Q: The target is the copper chaperone CopZ from Bacteroides: MKTKLILSVFAIFFAINTVSAKEIKSLTLKVEDMMCEIHEAKITNMLRFEKGVKEIKTDVPSRIVIIKYDAEKNTPEKLIKSFEKVKCTAVLVPDTTEKKTDK

The starting binder is a nanobody: EVQLVESGGGLVQPGRSLTLSCAASGFTFSEYDMGWYRQAPGKQRELVAAISDSGANYADSVKGRFTISRDNAKNSIYLQMNSLRPEDTALYYCAAVLPGSRIPYWGQGTQVTVSS

Structure prediction before any mutation:
């Protein structure tokens, strides 16, 4: 009886945390093809029509695109592939932190 | 030889409308992304509107007032400018971006002056 109660509380706790994590996710991509504001506009316009996309941020100098999206309606793989519609290639950005590169 | 020729600029009163045109030649027009930029004295050049296969996009300062359009049969883009304001005063440029090019082709520009 005590063991079943502990498992039940544990399951409820996991479910609550999982629901909290599912609403909106962020995807950061490098898009080398985004060389000017006209390319930026083309990319932004394409992404507006992708399912579940909620926010798009772009930066031409760094060639970075940040997409906030509903993870129940889209995935990183599908969003990356969608750049083919505008003849662009998007690459997932690795986690970037301050790095010492002195040799 | 690539050519972009803007026209339709002029002096207009605040609250009025103006249509800019850009005629393009020397390239396969339907394969290019196009846009309108503007530059006011002492300011950086800014993208006003762009048009591509994915549709149109606008700077926040002109949304709801300006409309970009494209006529592939006439090798032309247009900028319909409604509810003009003095801060819209600038030299307006047509730009075209080639596939695989980093630098847009530019026209010479057409002056728009919004003044009482």

Where do they meet?

A: The site takes in a helical stretch of CopZ from Glu37 to Phe49, the loop before it, and a patch around Val86. The nanobody's Asp33 forms a salt bridge with target Lys42, its framework Tyr37 and Leu47 cover target Glu37 and Ile38, and CDR2 and CDR3 add further contacts. Numbering is sequential along each chain. All structures and outcomes here are computed, with nothing measured in a lab.

Q: What does Ser54Met, in CDR2, do in the first round?

A: It is expected to help greatly, and becomes the reference for the next comparison. Serine hydrogen-bonds to the backbone of target Lys42 and touches Met46. Methionine trades that bond for packing against Lys42, Met46 and Val86, a largely nonpolar surface that probably suits its long, flexible side chain. Binder Asp53 also gains a salt bridge to Lys42.

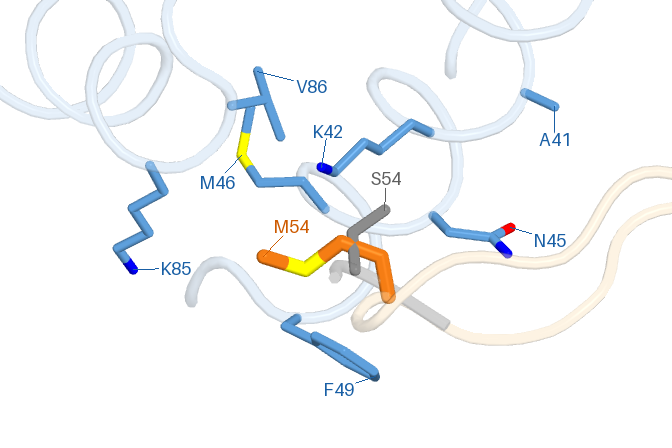
Ser54Met, with the old side chain gray, the new one orange, and target residues including Lys42, Met46 and Val86 blue. Dashes in these pictures mark polar contacts in a single prediction; the description keeps to bonds found in a majority of the models.

Q: And Gly100Arg, in CDR3?

A: This should help too, so it joins the reference. Glycine has no steady contact, whereas arginine brushes target Asp33, Met35, His39 and Lys87. Attraction to that aspartate may contribute, though such light contacts leave the cause uncertain.

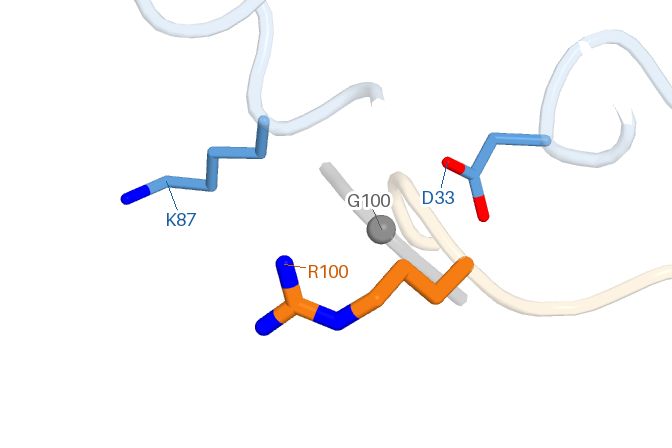
Gly100Arg beside target Asp33 and Lys87.

Q: What about Gly55Thr, in CDR2?

A: It is expected to hurt badly. Glycine only grazes target Asn45, yet with threonine the nanobody cannot be placed reliably. The loop may need glycine's small size or backbone freedom.

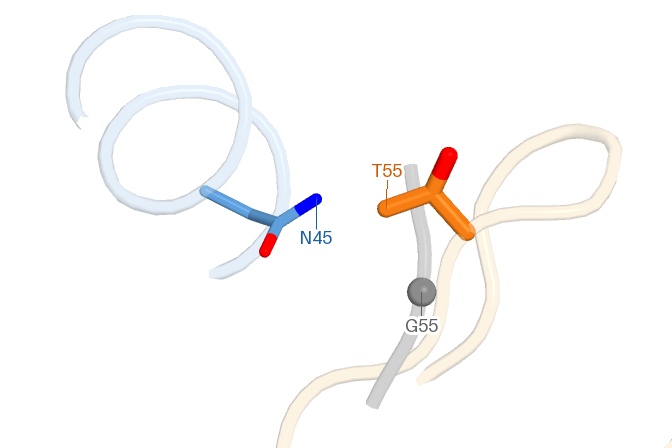
Gly55Thr with target Asn45.

Q: How does Ser52Ala fare in the same loop?

A: The prediction is that it hurts a great deal. Both side chains rest against target Lys42, but binder Asp53 and Met54 lose their contacts with that lysine, and binder Asn57 loses its hydrogen bond to target Asn45. New contacts, including an Asp53 salt bridge to target Lys87, do not compensate. Serine's hydroxyl may organize the loop.

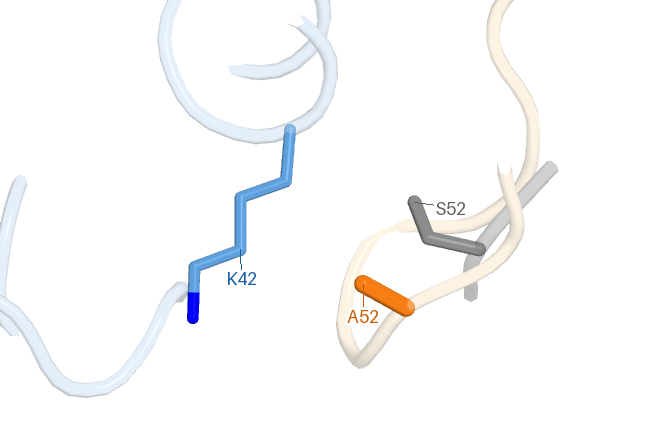
Ser52Ala next to target Lys42.

Q: And Ser52Gln?

A: Glutamine is also expected to hurt severely. Where serine fits against target Lys42, the longer residue leaves no dependable binding arrangement, suggesting that polarity alone is not enough.

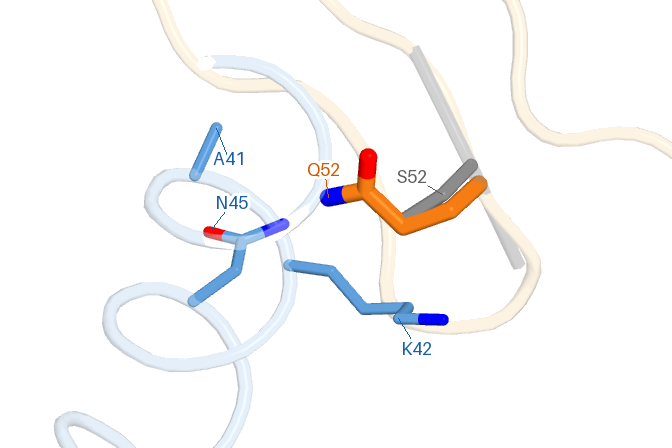
Ser52Gln with target Ala41, Lys42 and Asn45.

Q: What happens with Arg102Ser, in CDR3?

A: Little difference is expected, and the reference stands. Arginine lies against target Met35 but also near the similarly charged target Arg63. Serine removes that repulsion and most of the packing, so the effects may cancel.

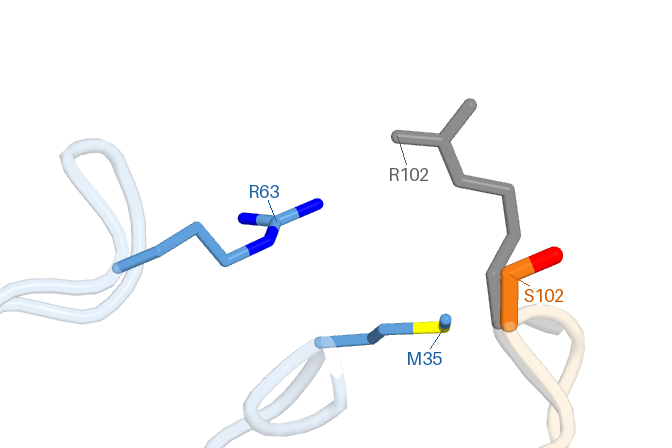
Arg102Ser with target Met35 and Arg63.

Q: Suppose a round combines Asp33Lys in CDR1 with Asn57Phe in CDR2?

A: Together they are predicted to hurt heavily. In the reference, binder Asp33 pairs with target Lys42, while Asn57 touches target Ala41 and hydrogen-bonds to Asn45. The variant has no credible placement. Lysine would face a like charge and phenylalanine's ring cannot make that bond, but the blame cannot be divided.

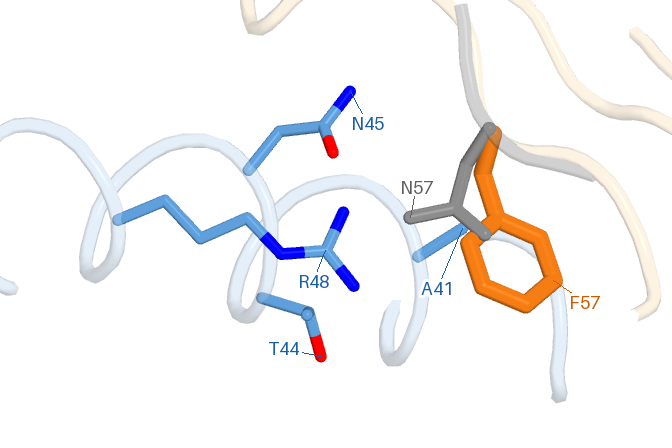
Asn57Phe laid onto the earlier design's pose, with target Ala41, Thr44, Asn45 and Arg48.

Q: What does Gly55Tyr do?

A: It is expected to hurt sharply. Tyrosine reaches target Asn45, Met46 and Val86, much more than glycine touches. However, binder Asp53 loses its salt bridge to target Lys42, and Met54 loses both its Lys42 packing and its backbone bond to Asn45. The ring seems to gain contacts at its neighbors' expense.

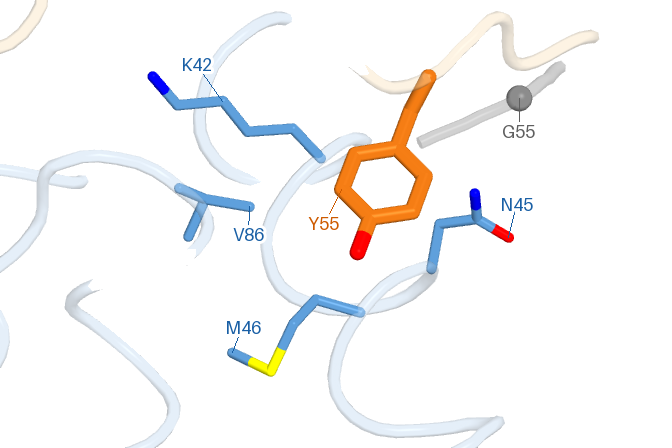
Gly55Tyr among target Lys42, Asn45, Met46 and Val86.

Q: And Gly55Asn together with Arg100Lys?

A: That pair should hurt a lot. Both original residues touch CopZ only lightly, yet the modelled complex becomes unreliable. Lysine keeps the charge, and earlier rounds cast suspicion on losing Gly55, but neither change is tested alone.

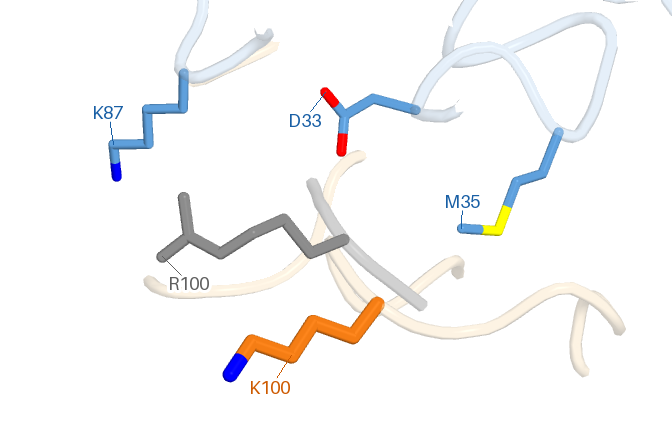
Arg100Lys near target Asp33, Met35 and Lys87.

Q: How about Arg102Pro with Pro104Leu, both in CDR3?

A: These are expected to help, and both enter the reference. Pro102 keeps the contact with target Met35 without putting a positive charge near target Arg63. Leu104 settles against target Cys36, where Pro104 by this stage has no steady contact. Less repulsion, added nonpolar packing or both could be responsible.

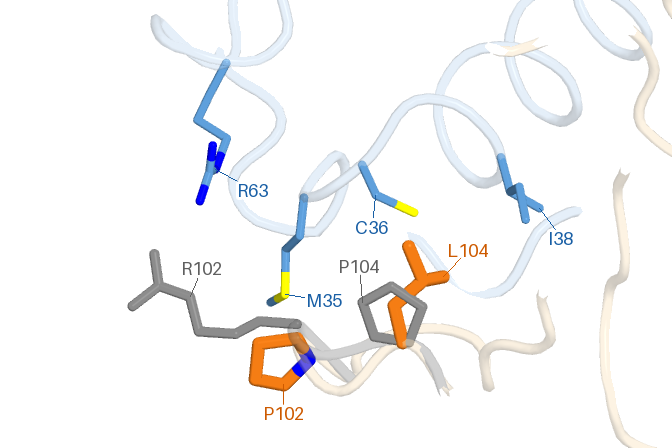
Arg102Pro and Pro104Leu with target Met35, Cys36, Ile38 and Arg63.

Q: What comes of Gly35Pro, in CDR1, plus Arg100Tyr?

A: The combination is predicted to hurt greatly. Binder Gly35 skims target Ile38, while Arg100 now lies against target Asp33 and hydrogen-bonds to the backbone of Lys87. With both replaced, no trustworthy complex emerges. Proline could distort the backbone, or tyrosine could forfeit arginine's interactions.

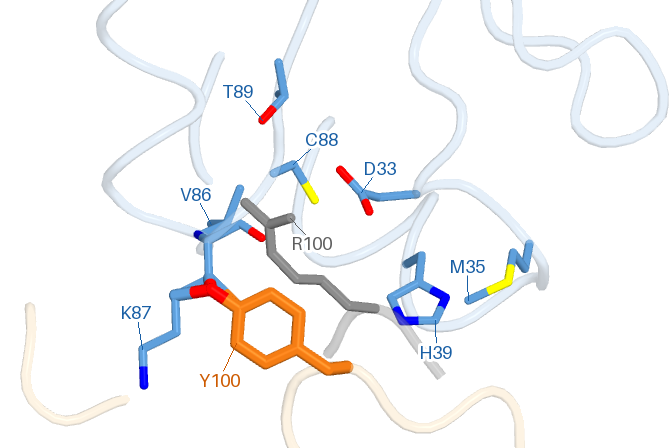
Arg100Tyr with target residues including Asp33, Met35, His39 and Lys87.

Q: And Val97Ala, in CDR3?

A: Expect it to hurt badly. Valine nestles against target Cys36, Ile38 and His39. Alanine reaches only Ile38, and the nanobody shifts on the target, so valine's branched bulk probably helps seat it.

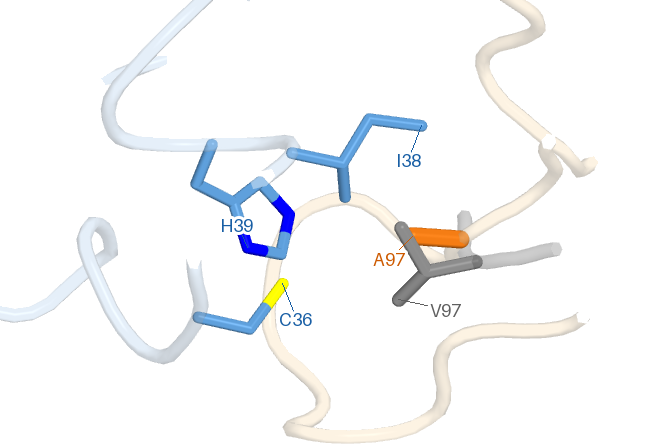
Val97Ala with target Cys36, Ile38 and His39.

Q: What about Ser101Ile, further along that loop?

A: It is expected to hurt, though less severely. Serine lightly touches target Met35 and His39, while isoleucine finds no lasting partner. These faint contacts do not fully explain the loss.

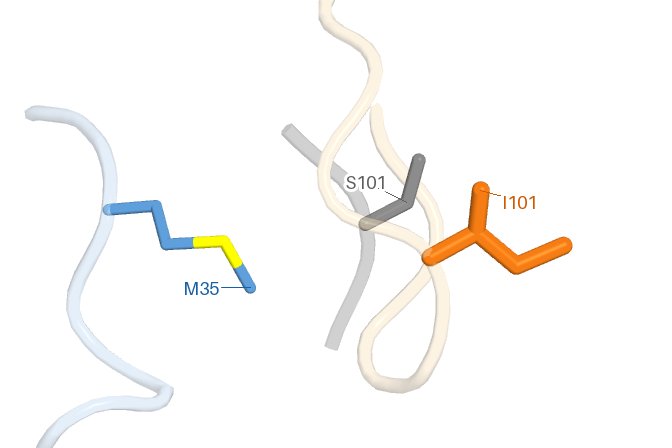
Ser101Ile with target Met35.

Q: What is the effect of Ala56Ser, in CDR2?

A: It is predicted to be roughly neutral, so alanine stays. Either residue hydrogen-bonds to target Asn45 through its own backbone, which may be why the added hydroxyl matters little.

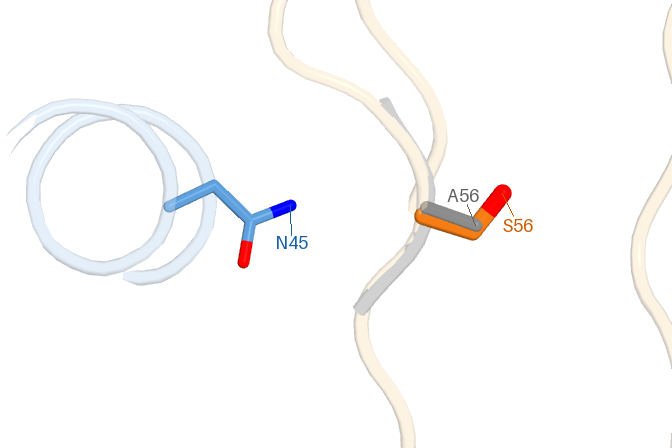
Ala56Ser beside target Asn45.

Q: And Ser52Phe with Ser101Val?

A: They are expected to hurt a great deal. Phenylalanine keeps the contact with target Lys42 and adds Ala41, while valine grazes the same residues as Ser101. Despite some gains elsewhere, binder Asp53 loses its bridge to Lys42, and Met54 and Asn57 lose their bonds to target Asn45. That points toward a disturbed CDR2, although valine may share the blame.

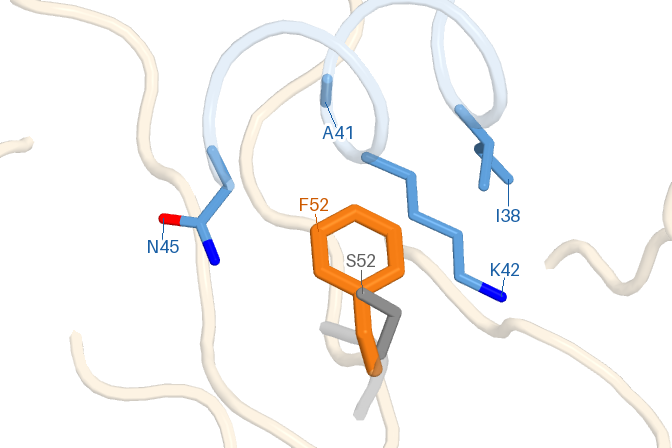
Ser52Phe with target Ile38, Ala41, Lys42 and Asn45.

Q: How does Gly35Lys with Arg100Tyr fare?

A: This pairing should hurt severely. The light Gly35 contact with target Ile38 and Arg100's hold on target Asp33 and Lys87 give way to an uncertain placement. Lysine may crowd the interface, but Arg100Tyr never appears alone, so the cause is unresolved.

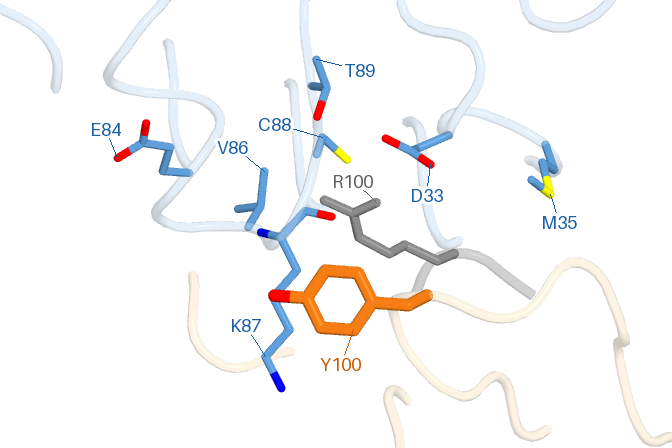
Arg100Tyr laid onto the earlier design's pose, near target Asp33, Met35, Lys87 and Thr89.

Q: Which design ranks highest overall?

A: The one carrying Ser54Met, Gly100Arg, Arg102Pro and Pro104Leu, which has a confidently predicted interface and ranks far above the start. Its sequence is: EVQLVESGGGLVQPGRSLTLSCAASGFTFSEYDMGWYRQAPGKQRELVAAISDMGANYADSVKGRFTISRDNAKNSIYLQMNSLRPEDTALYYCAAVLPRSPILYWGQGTQVTVSS

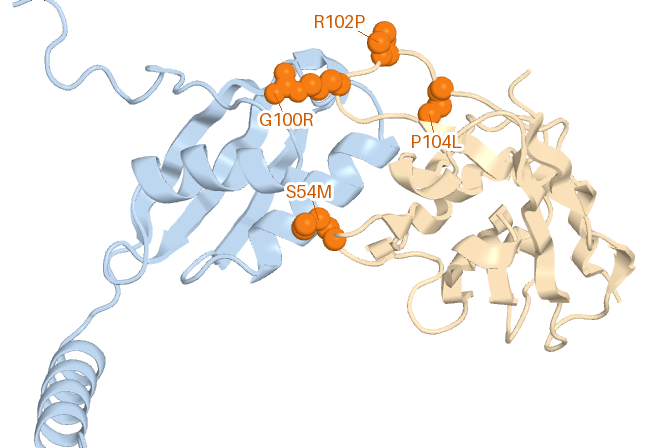
The final complex, with CopZ pale blue, the nanobody pale orange, and side chains that differ from the start as orange spheres.

Q: So what does CopZ want from a binder?

A: The predictions favor surrounding target Lys42 with acidic residues at binder positions 33 and 53, a small serine at 52, and a long nonpolar methionine at 54 that also reaches target Met46 and Val86. Target Asn45 takes hydrogen bonds from binder Asn57 and the backbone at 54 and 56, while target Glu37 takes one from binder Tyr37.

In CDR3, they favor nonpolar Val97, Pro102 and Leu104 over the target's Met35, Cys36, Ile38 and His39, with Arg100 reaching target Asp33 and Lys87.

They argue against replacing binder Ser52 or Gly55, shrinking Val97, or putting isoleucine at 101. Reversing the charge at binder 33 or enlarging Gly35 also looks risky, on the evidence of paired changes only. Above all, they disfavor extra contacts that come at the cost of the network around target Lys42 and Asn45.